Biochemist: The target is the ribosomal RNA large subunit methyltransferase H from Pseudomonadota, and the binder is a 73-residue minibinder.
Target sequence: MRLLVAAIGRLKQGPERDLATRYRERAVALGRSLGFTACEAVEMPESRARRAPDRCAEEAAALLAHLPANGVLIVYDERGRSDLASERIAERIGAWRDGGRPALVIVIGGADGLDEAVRARADLILSFGAATLPHGLVRVLALEQLYRSLTILAGHPYHRGGPDGV
Starting design: SPNEQFRRFFFIFKEMVKELDGKMSEKERQILLEKLQILEDGVKKGIFSEKTLKEMVEIVNEIIRMLDEIMER

The two are predicted to dock like this:
Amino acid sequence: MRLLVAAIGRLKQGPERDLATRYRERAVALGRSLGFTACEAVEMPESRARRAPDRCAEEAAALLAHLPANGVLIVYDERGRSDLASERIAERIGAWRDGGRPALVIVIGGADGLDEAVRARADLILSFGAATLPHGLVRVLALEQLYRSLTILAGHPYHRGGPDGV
Amino acid sequence: SPNEQFRRFFFIFKEMVKELDGKMSEKERQILLEKLQILEDGVKKGIFSEKTLKEMVEIVNEIIRMLDEIMER
């Protein structure tokens, strides 16, 4: 199963970009032994349309263009689930892989949020609870969650590594 | 669970403080470490009333604001 993180906007050079890259590279390395063929990250520009609904629709079309037929879509959105434990997320990812789904695409929208078409297509919608996070931190946390899910599938101690590892 | 999300925030914030160590003053470092300790203590207690959840979110937002300011330098 191919892994892809697709985001609206660019992550500027700094600690957030470095951490996001580190988790992506760890996911690539660990994923090879688990039946995951890639872990790519793509950035698309924010829409320049004058109205927020038109920006959201243009961004949605760009994001969904990365989703193949029968692909799995995870969406990060404020209205998503914040109560789902990492073990449950990992179990879903494992079941989709074993079910022969061709790709898992994780989507992070722009400043205007996500068009309803993206939410309606999603197989799982996740959030960070009541915390409102800047875009760069959302990227880091999405990739860390992906890596954490792969470590659970592998039986790697990362998820259970004490206070620092949760 | 809210507890796991705050543990993940704590873990990531610790990594960011390490990445920014050369860019912050000793005073800023101590303030961030104190806020991180409050966050860790709340996670270890594992009891999240509505009031406690608001306090934890406030600490998270304060840490984010400080890290953003240091990153903008």
Everything we say about structure and binding here is computed, not measured: likely, but unverified. The first candidate is R8L/F10A/K14L/M71E, with three substitutions on the binder's helix 1 and one on helix 3. How does it fare?

Structural biologist: It is predicted to weaken binding greatly, so the starting design remains the working design. Arg8 forms a salt bridge with the target's Glu144 and hydrogen bonds with Gln145 and the backbone of Leu141. Leu8 only grazes Leu141 and Glu144. On helix 3, Met71 rests against the target's Pro15 and Glu16, whereas Glu71 has only light contacts nearby. Binder residues 10 and 14 hardly meet the target before or after. A likely factor is that leucine cannot replace arginine's charge, though the four changes are not separated.

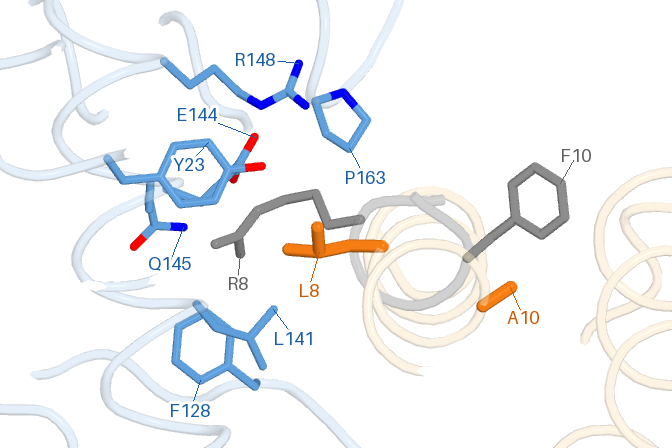
R8L and F10A near the target's Leu141, Glu144 and Gln145, with the old side chains in gray, the new ones in orange and the target's residues in blue. Throughout, dashed lines are the polar contacts of just the one model drawn; the text follows the consensus of the predictions, so the two can differ.

Biochemist: Next, F9M alone. Phe9 is on helix 1, against the target's Phe128, Ala131, Leu133 and Leu141.

Structural biologist: Predicted affinity rises, and F9M becomes part of the working design. Met9 keeps Leu133 and Leu141 but loses its steady contact with Phe128 and Ala131. Nearby, the binder's Met16 now also meets Pro15, while Glu19 gives up its salt bridge with the target's Arg22. The contact list is no richer, so it doesn't explain the gain; perhaps the slimmer, more flexible methionine simply fits this greasy patch better.

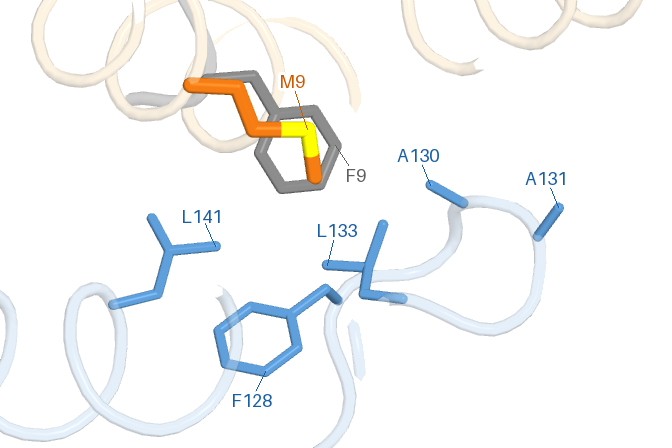
F9M beside the target's Phe128, Ala131, Leu133 and Leu141.

Biochemist: Now R8F/I12W/M16L/E19L, four substitutions along helix 1.

Structural biologist: A large predicted loss; the working design stands. The model cannot place this candidate reliably, so there are no new contacts to read. What is at stake is clear from the old ones: Arg8 pairs with Glu144, Ile12 nestles against the target's Tyr23 and Val140, Met16 covers Pro15 and Glu16, and Glu19 lies on Pro15 and Asp18. Losing the charge at position 8 may contribute, but no single substitution can be blamed.

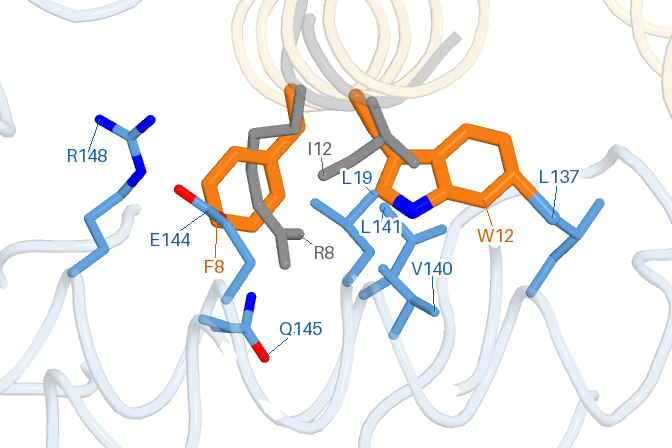
R8F and I12W near the target's Val140, Leu141, Glu144 and Arg148.

Biochemist: The following candidate, R8L/I12H/V57D/N61I, touches both helices 1 and 3.

Structural biologist: Binding is again predicted to weaken greatly, and the candidate is set aside. Its placement is also unreliable. In the working design, Arg8 has its polar contacts with Glu144 and Gln145, Ile12 fills a spot by Tyr23 and Val140, and Val57 sits on the target's Ala130 and Ala131. Asn61 has no lasting contact to lose. An acid at position 57 would put charge against two alanines, which plausibly hurts, but the share of each change is unknown.

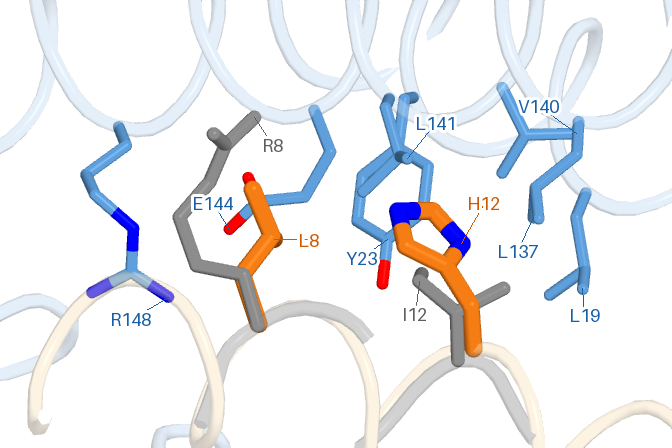
R8L and I12H, laid onto the earlier pose, near the target's Tyr23, Val140, Leu141 and Glu144.

Biochemist: What about R8Y/F11W/F13Y/M71L? Three of these keep a broadly similar side chain.

Structural biologist: Predicted affinity falls a long way, so nothing is carried forward. Once more the model has no trustworthy pose. Before the change, Phe11 meets the target's Val166, Phe13 meets Leu137, and Met71 covers Pro15 and Glu16. Those three replacements are fairly conservative, so the loss of Arg8's positive charge opposite Glu144 is a reasonable suspect, though not an isolated one.

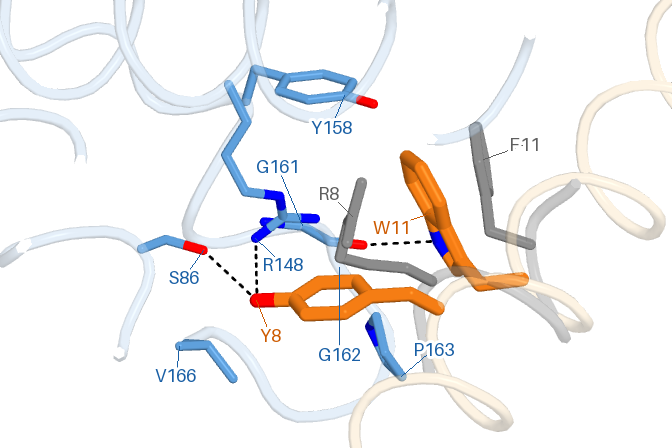
R8Y and F11W near the target's Arg148, Tyr158, Pro163 and Val166.

Biochemist: E19M comes next, by itself. Glu19 lies near the target's Pro15 and Asp18.

Structural biologist: This one is predicted to strengthen binding, and the working design now carries F9M and E19M. Glu19 rests on Pro15 but holds its negative charge close to that of Asp18. Met19 keeps Pro15 and adds the target's Leu19. Removing a like-charge clash while gaining a greasy contact probably accounts for the improvement.

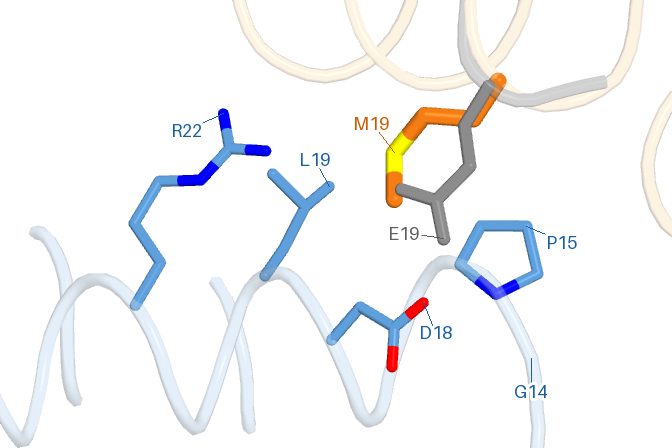
E19M beside the target's Pro15, Asp18 and Leu19.

Biochemist: And P2I, at the start of helix 1, where Pro2 has no lasting contact?

Structural biologist: No real change is predicted, so the working design keeps Pro2. Ile2 does settle on the target's Ser82, and Met9 picks up Leu141, but Phe11 lets go of Val166. A greasy side chain probably earns little from a small polar serine.

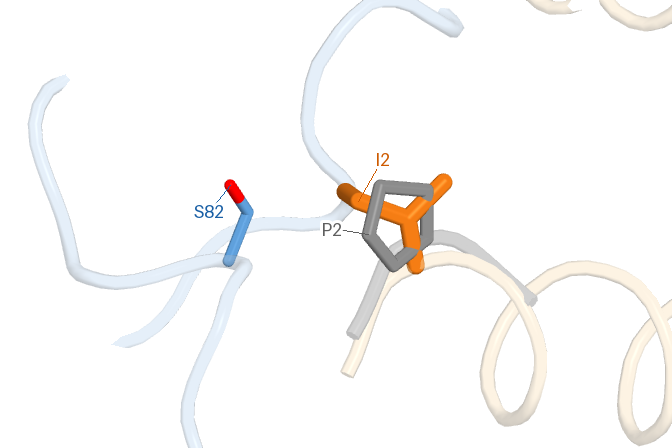
P2I beside the target's Ser82.

Biochemist: Then S1A/F13E/E15R/M16A.

Structural biologist: Here the prediction is a large loss, and the candidate is dropped. The whole binder shifts on the target. Phe13 leaves Leu137, and Met16 leaves Pro15 and Glu16, with no steady contact from either replacement. Glu15 had a salt bridge with the target's Arg22 and lay on Leu19; Arg15 only brushes Tyr158. Putting arginine where the target already offers arginine likely hurts, but the other changes strip away greasy contacts too, so the blame is shared at best.

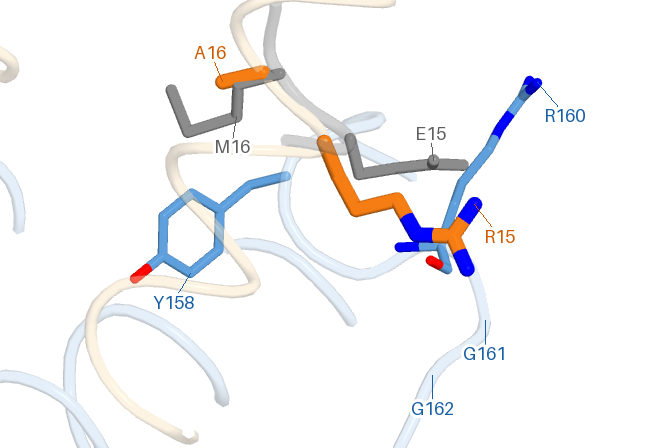
E15R and M16A near the target's Tyr158, Arg160, Gly161 and Gly162, with the old binder laid onto the new pose.

Biochemist: F11D swaps a large aromatic for an acid. Phe11 sits on the target's Gly165 and Val166.

Structural biologist: Predicted affinity stays about level, and Phe11 is retained. Asp11 makes no steady contact at all, so the old packing disappears without a visible penalty. The inference is that Phe11's contact with this stretch contributes little.

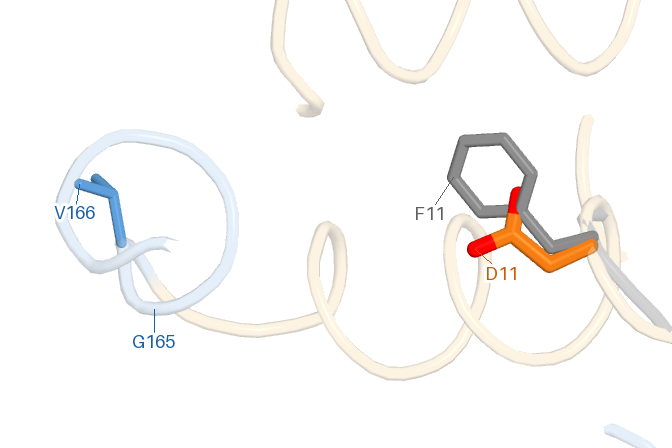
F11D beside the target's Gly165 and Val166.

Biochemist: P2V/Q5N/R8H/M9F returns phenylalanine to position 9 and changes three other places on helix 1.

Structural biologist: Binding is predicted to weaken, and the working design is unchanged. His8 hydrogen-bonds to the target's Arg148 but loses the salt bridge with Glu144. Phe9 spreads over Phe128, Leu133 and Leu141, more than Met9 covers. Asn5 gains a hydrogen bond to the backbone of Ser82, and Val2 merely grazes that serine. The likeliest cost is the broken charge pair at position 8, although Phe9 may also play a part.

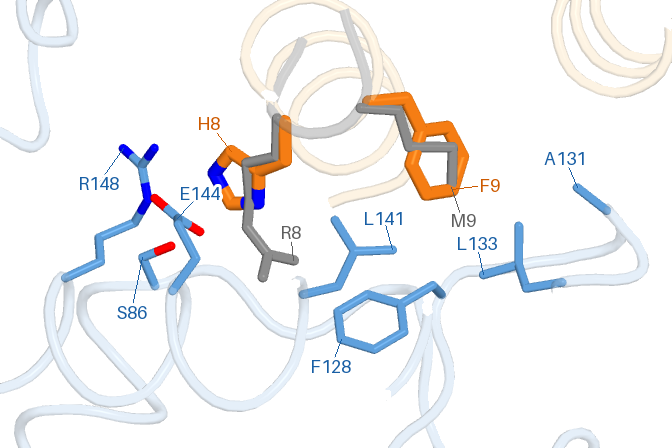
R8H and M9F near the target's Phe128, Leu133, Leu141, Glu144 and Arg148.

Biochemist: Q5N is then tried alone. Gln5 has only loose contacts with the target's Ser82, Ser127 and Phe128.

Structural biologist: The prediction is essentially unchanged, so Gln5 stays for now. Asn5 again hydrogen-bonds to the backbone of Ser82 and lies on Phe128, while Met9 gains Phe128 and Leu141. These contacts look better on paper, yet they don't translate into a predicted gain, and the structure doesn't say why.

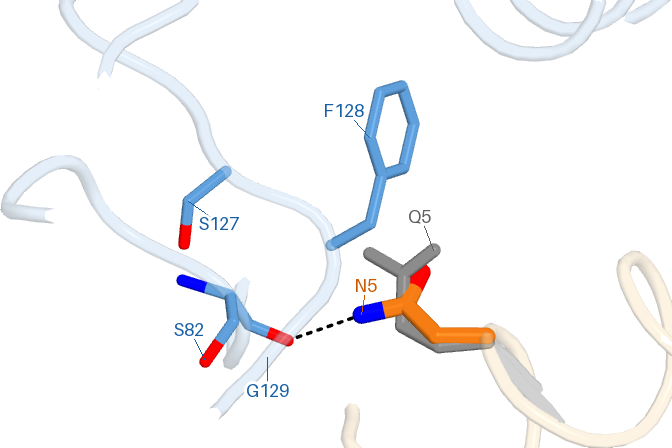
Q5N beside the target's Ser82, Ser127 and Phe128.

Biochemist: At the same position, Q5Y offers an aromatic ring.

Structural biologist: That gives a predicted loss, and Gln5 remains. Tyr5 does stack up against Phe128, but its neighbors rearrange: Glu4 loses its hydrogen bond to the backbone of the target's Ser86, Arg8 loses its packing on Leu141, and Met9 trades Leu133 for Leu141. Tyrosine's bulk probably disturbs better contacts around it.

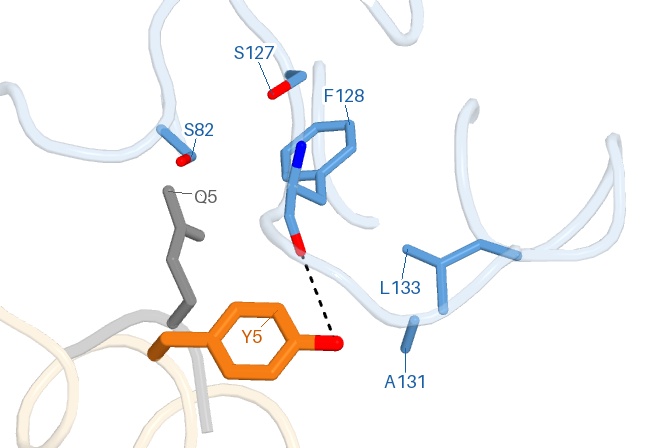
Q5Y beside the target's Ser82, Phe128, Ala131 and Leu133.

Biochemist: E15Y tests the residue that bridges to the target's Arg22.

Structural biologist: Predicted affinity falls, and Glu15 is kept. Tyr15 covers Pro15, Leu19 and Val166, a wider greasy contact than before, but the salt bridge with Arg22 is gone. Met19 also slips off the target's Leu19, and Ile12 exchanges Tyr23 for Leu141. Extra surface apparently does not repay the lost charge pair.

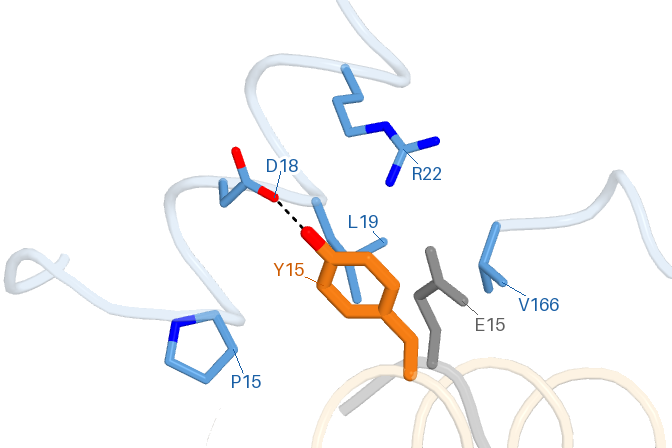
E15Y beside the target's Pro15, Leu19, Arg22 and Val166.

Biochemist: S1Q changes the first residue, which lies loosely by the target's Ser82, Asp83 and Leu84.

Structural biologist: It makes no appreciable difference to predicted binding, so Ser1 stays. Gln1 forms a hydrogen bond with Asp83, but backbone to backbone, and Phe11 moves from Val166 to Pro163. Since the new bond doesn't use the glutamine side chain, its identity may matter little.

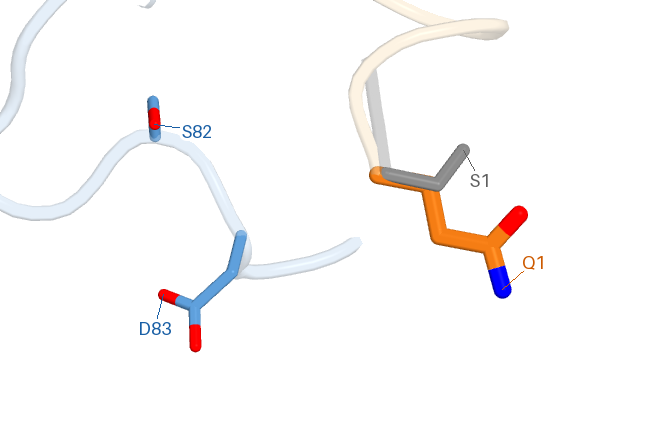
S1Q beside the target's Ser82 and Asp83.

Biochemist: M9K/I12V/E15D/V57T makes four modest-looking changes at contact positions.

Structural biologist: Together they are predicted to weaken binding, and none is adopted. Lys9 hydrogen-bonds to the backbone of Phe128 and still lies on Leu133. Val12 swaps Tyr23 for Leu141 and Glu144, keeping Val140. Asp15 stays on Leu19 and hydrogen-bonds to Tyr23, but no longer bridges to Arg22. Thr57 moves from Ala130 to Ala131. Meanwhile, Glu4 loses its hydrogen bonds to Ser86. Aspartate's shorter reach could explain the missing salt bridge, but the loss can't be assigned to one change.

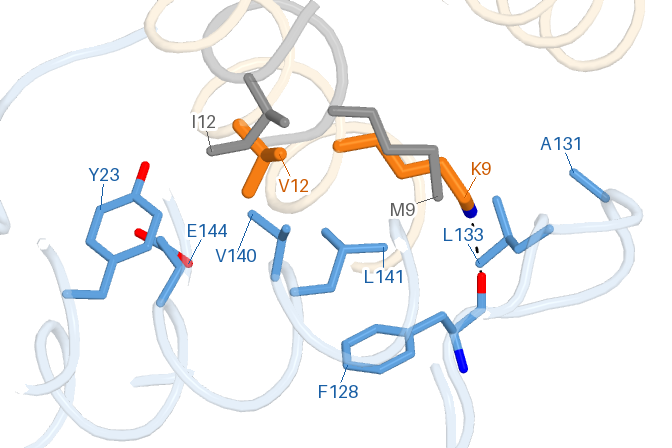
I12V and M9K near the target's Tyr23, Phe128, Leu133, Val140 and Leu141.

Biochemist: Q5N/F11L/I64V/D68Q brings Asn5 back, with one more change on helix 1 and two on helix 3.

Structural biologist: Predicted affinity rises, and all four substitutions join F9M and E19M in the working design. Asn5 hydrogen-bonds to the backbone of Ser82. Leu11 leaves Gly165 and Val166 for Glu144, Val64 keeps Pro134 but not Leu137, and Gln68 now lies on Pro134. Ser1 gains backbone hydrogen bonds with Ser82 and Leu84, while Arg8 gives up its hydrogen bonds but keeps its salt bridge. D68Q removes a negative charge close to the target's Glu16, which may help. Q5N alone made no difference, so the gain probably needs something from the other three, singly or together.

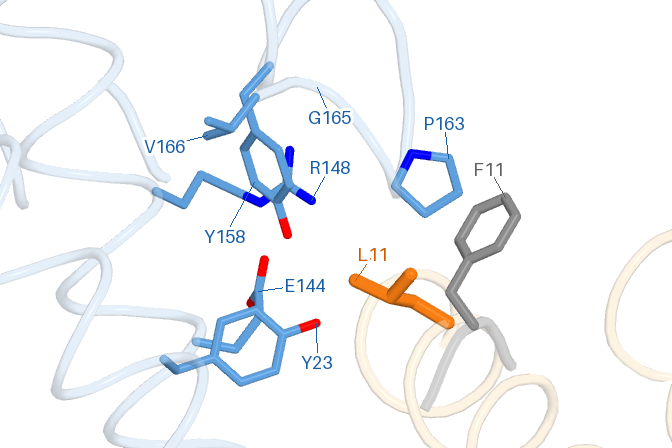
F11L near the target's Glu144, Pro163, Gly165 and Val166.

Biochemist: L20I is a subtle reshaping of a residue that sits on the target's Pro15.

Structural biologist: The predicted effect is negligible, and Leu20 stays. Ile20 touches Pro15 more lightly. Elsewhere, Glu4 gains packing on Ser86, while Ser1 loses its bond with Ser82 and Met71 loses Glu16. Two greasy side chains of equal size are probably close to interchangeable here.

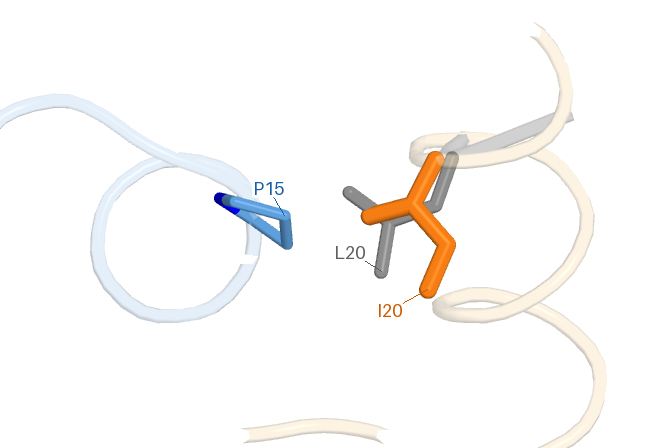
L20I beside the target's Pro15.

Biochemist: S1D puts an acid at the first position, now bonded through its backbone to Ser82, Asp83 and Leu84.

Structural biologist: Predicted binding holds steady, so Ser1 is retained. Asp1 keeps the backbone hydrogen bonds with Ser82 and Asp83 but loses the one with Leu84. As with S1Q, the backbone does the work, which likely makes the side chain secondary.

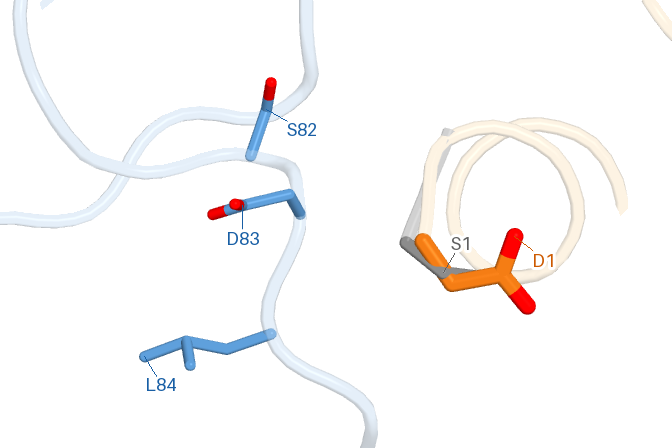
S1D beside the target's Ser82, Asp83 and Leu84.

Biochemist: And R7K, which keeps the positive charge?

Structural biologist: It is predicted to bind about as well as the working design, which is left as it was. Arg7 has no steady contact, and Lys7 just grazes the target's Pro163. Ser1 loses its bond with Ser82, while Glu4 gains packing on Ser86. With so little contact at position 7, a small effect is unsurprising.

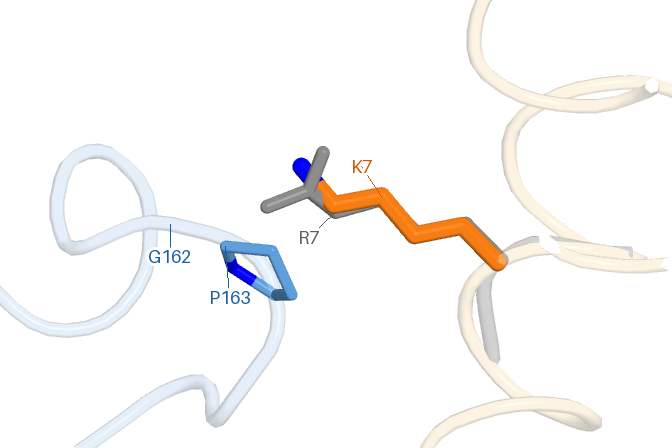
R7K beside the target's Gly162 and Pro163.

Biochemist: So which design comes out best, and what does this target want from a binder?

Structural biologist: The best is the working design with Q5N/F9M/F11L/E19M/I64V/D68Q, predicted to bind far more strongly than the starting design.
Best design: SPNENFRRMFLIFKEMVKMLDGKMSEKERQILLEKLQILEDGVKKGIFSEKTLKEMVEIVNEIVRMLQEIMER

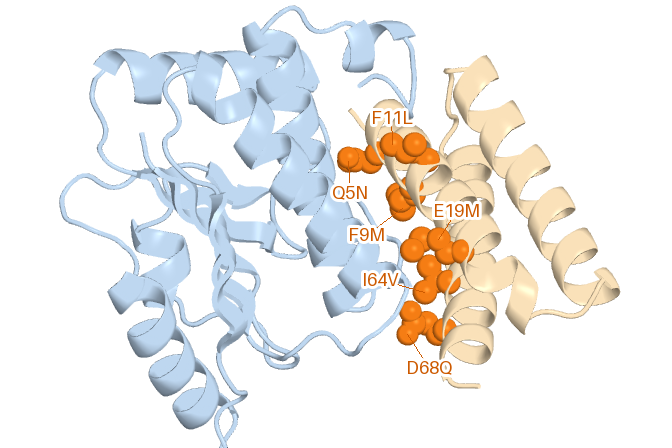
The whole final complex, with the target in pale blue, the binder in pale orange and the side chains that differ from the start as orange spheres.

The predictions favor a helix 1 that combines two charged anchors with a greasy face. Arg8 faces the target's Glu144; every candidate replacing it, with Leu, Phe, Tyr or His, lost ground, though always alongside other changes. Glu15 pairs with Arg22: tyrosine alone cost affinity, and arginine and aspartate appeared only in losing combinations.

Between and beyond those anchors, the target wants greasy side chains. Methionine is favored over phenylalanine at position 9, against Leu133 and Leu141, and over glutamate at position 19, against Pro15 and Leu19. Ile12, Phe13 and Met16 also look worth keeping, but they were changed only in groups. The same doubt applies on helix 3, where Val57 lies on Ala130 and Ala131, and Met71 on Pro15 and Glu16.

Position 5 accepts Gln or Asn, but not a bulky tyrosine. Positions 1, 2, 7 and 20 tolerated the single changes tried, so they offer little leverage. Position 11 is forgiving too: aspartate made no difference, and leucine came in with a winning group.

What to avoid is acid beside the target's Asp18, and probably beside Glu16; the loss of either charged anchor; and bulk at position 5. More contacts alone are a poor guide: Tyr15 gained surface and still lost predicted affinity.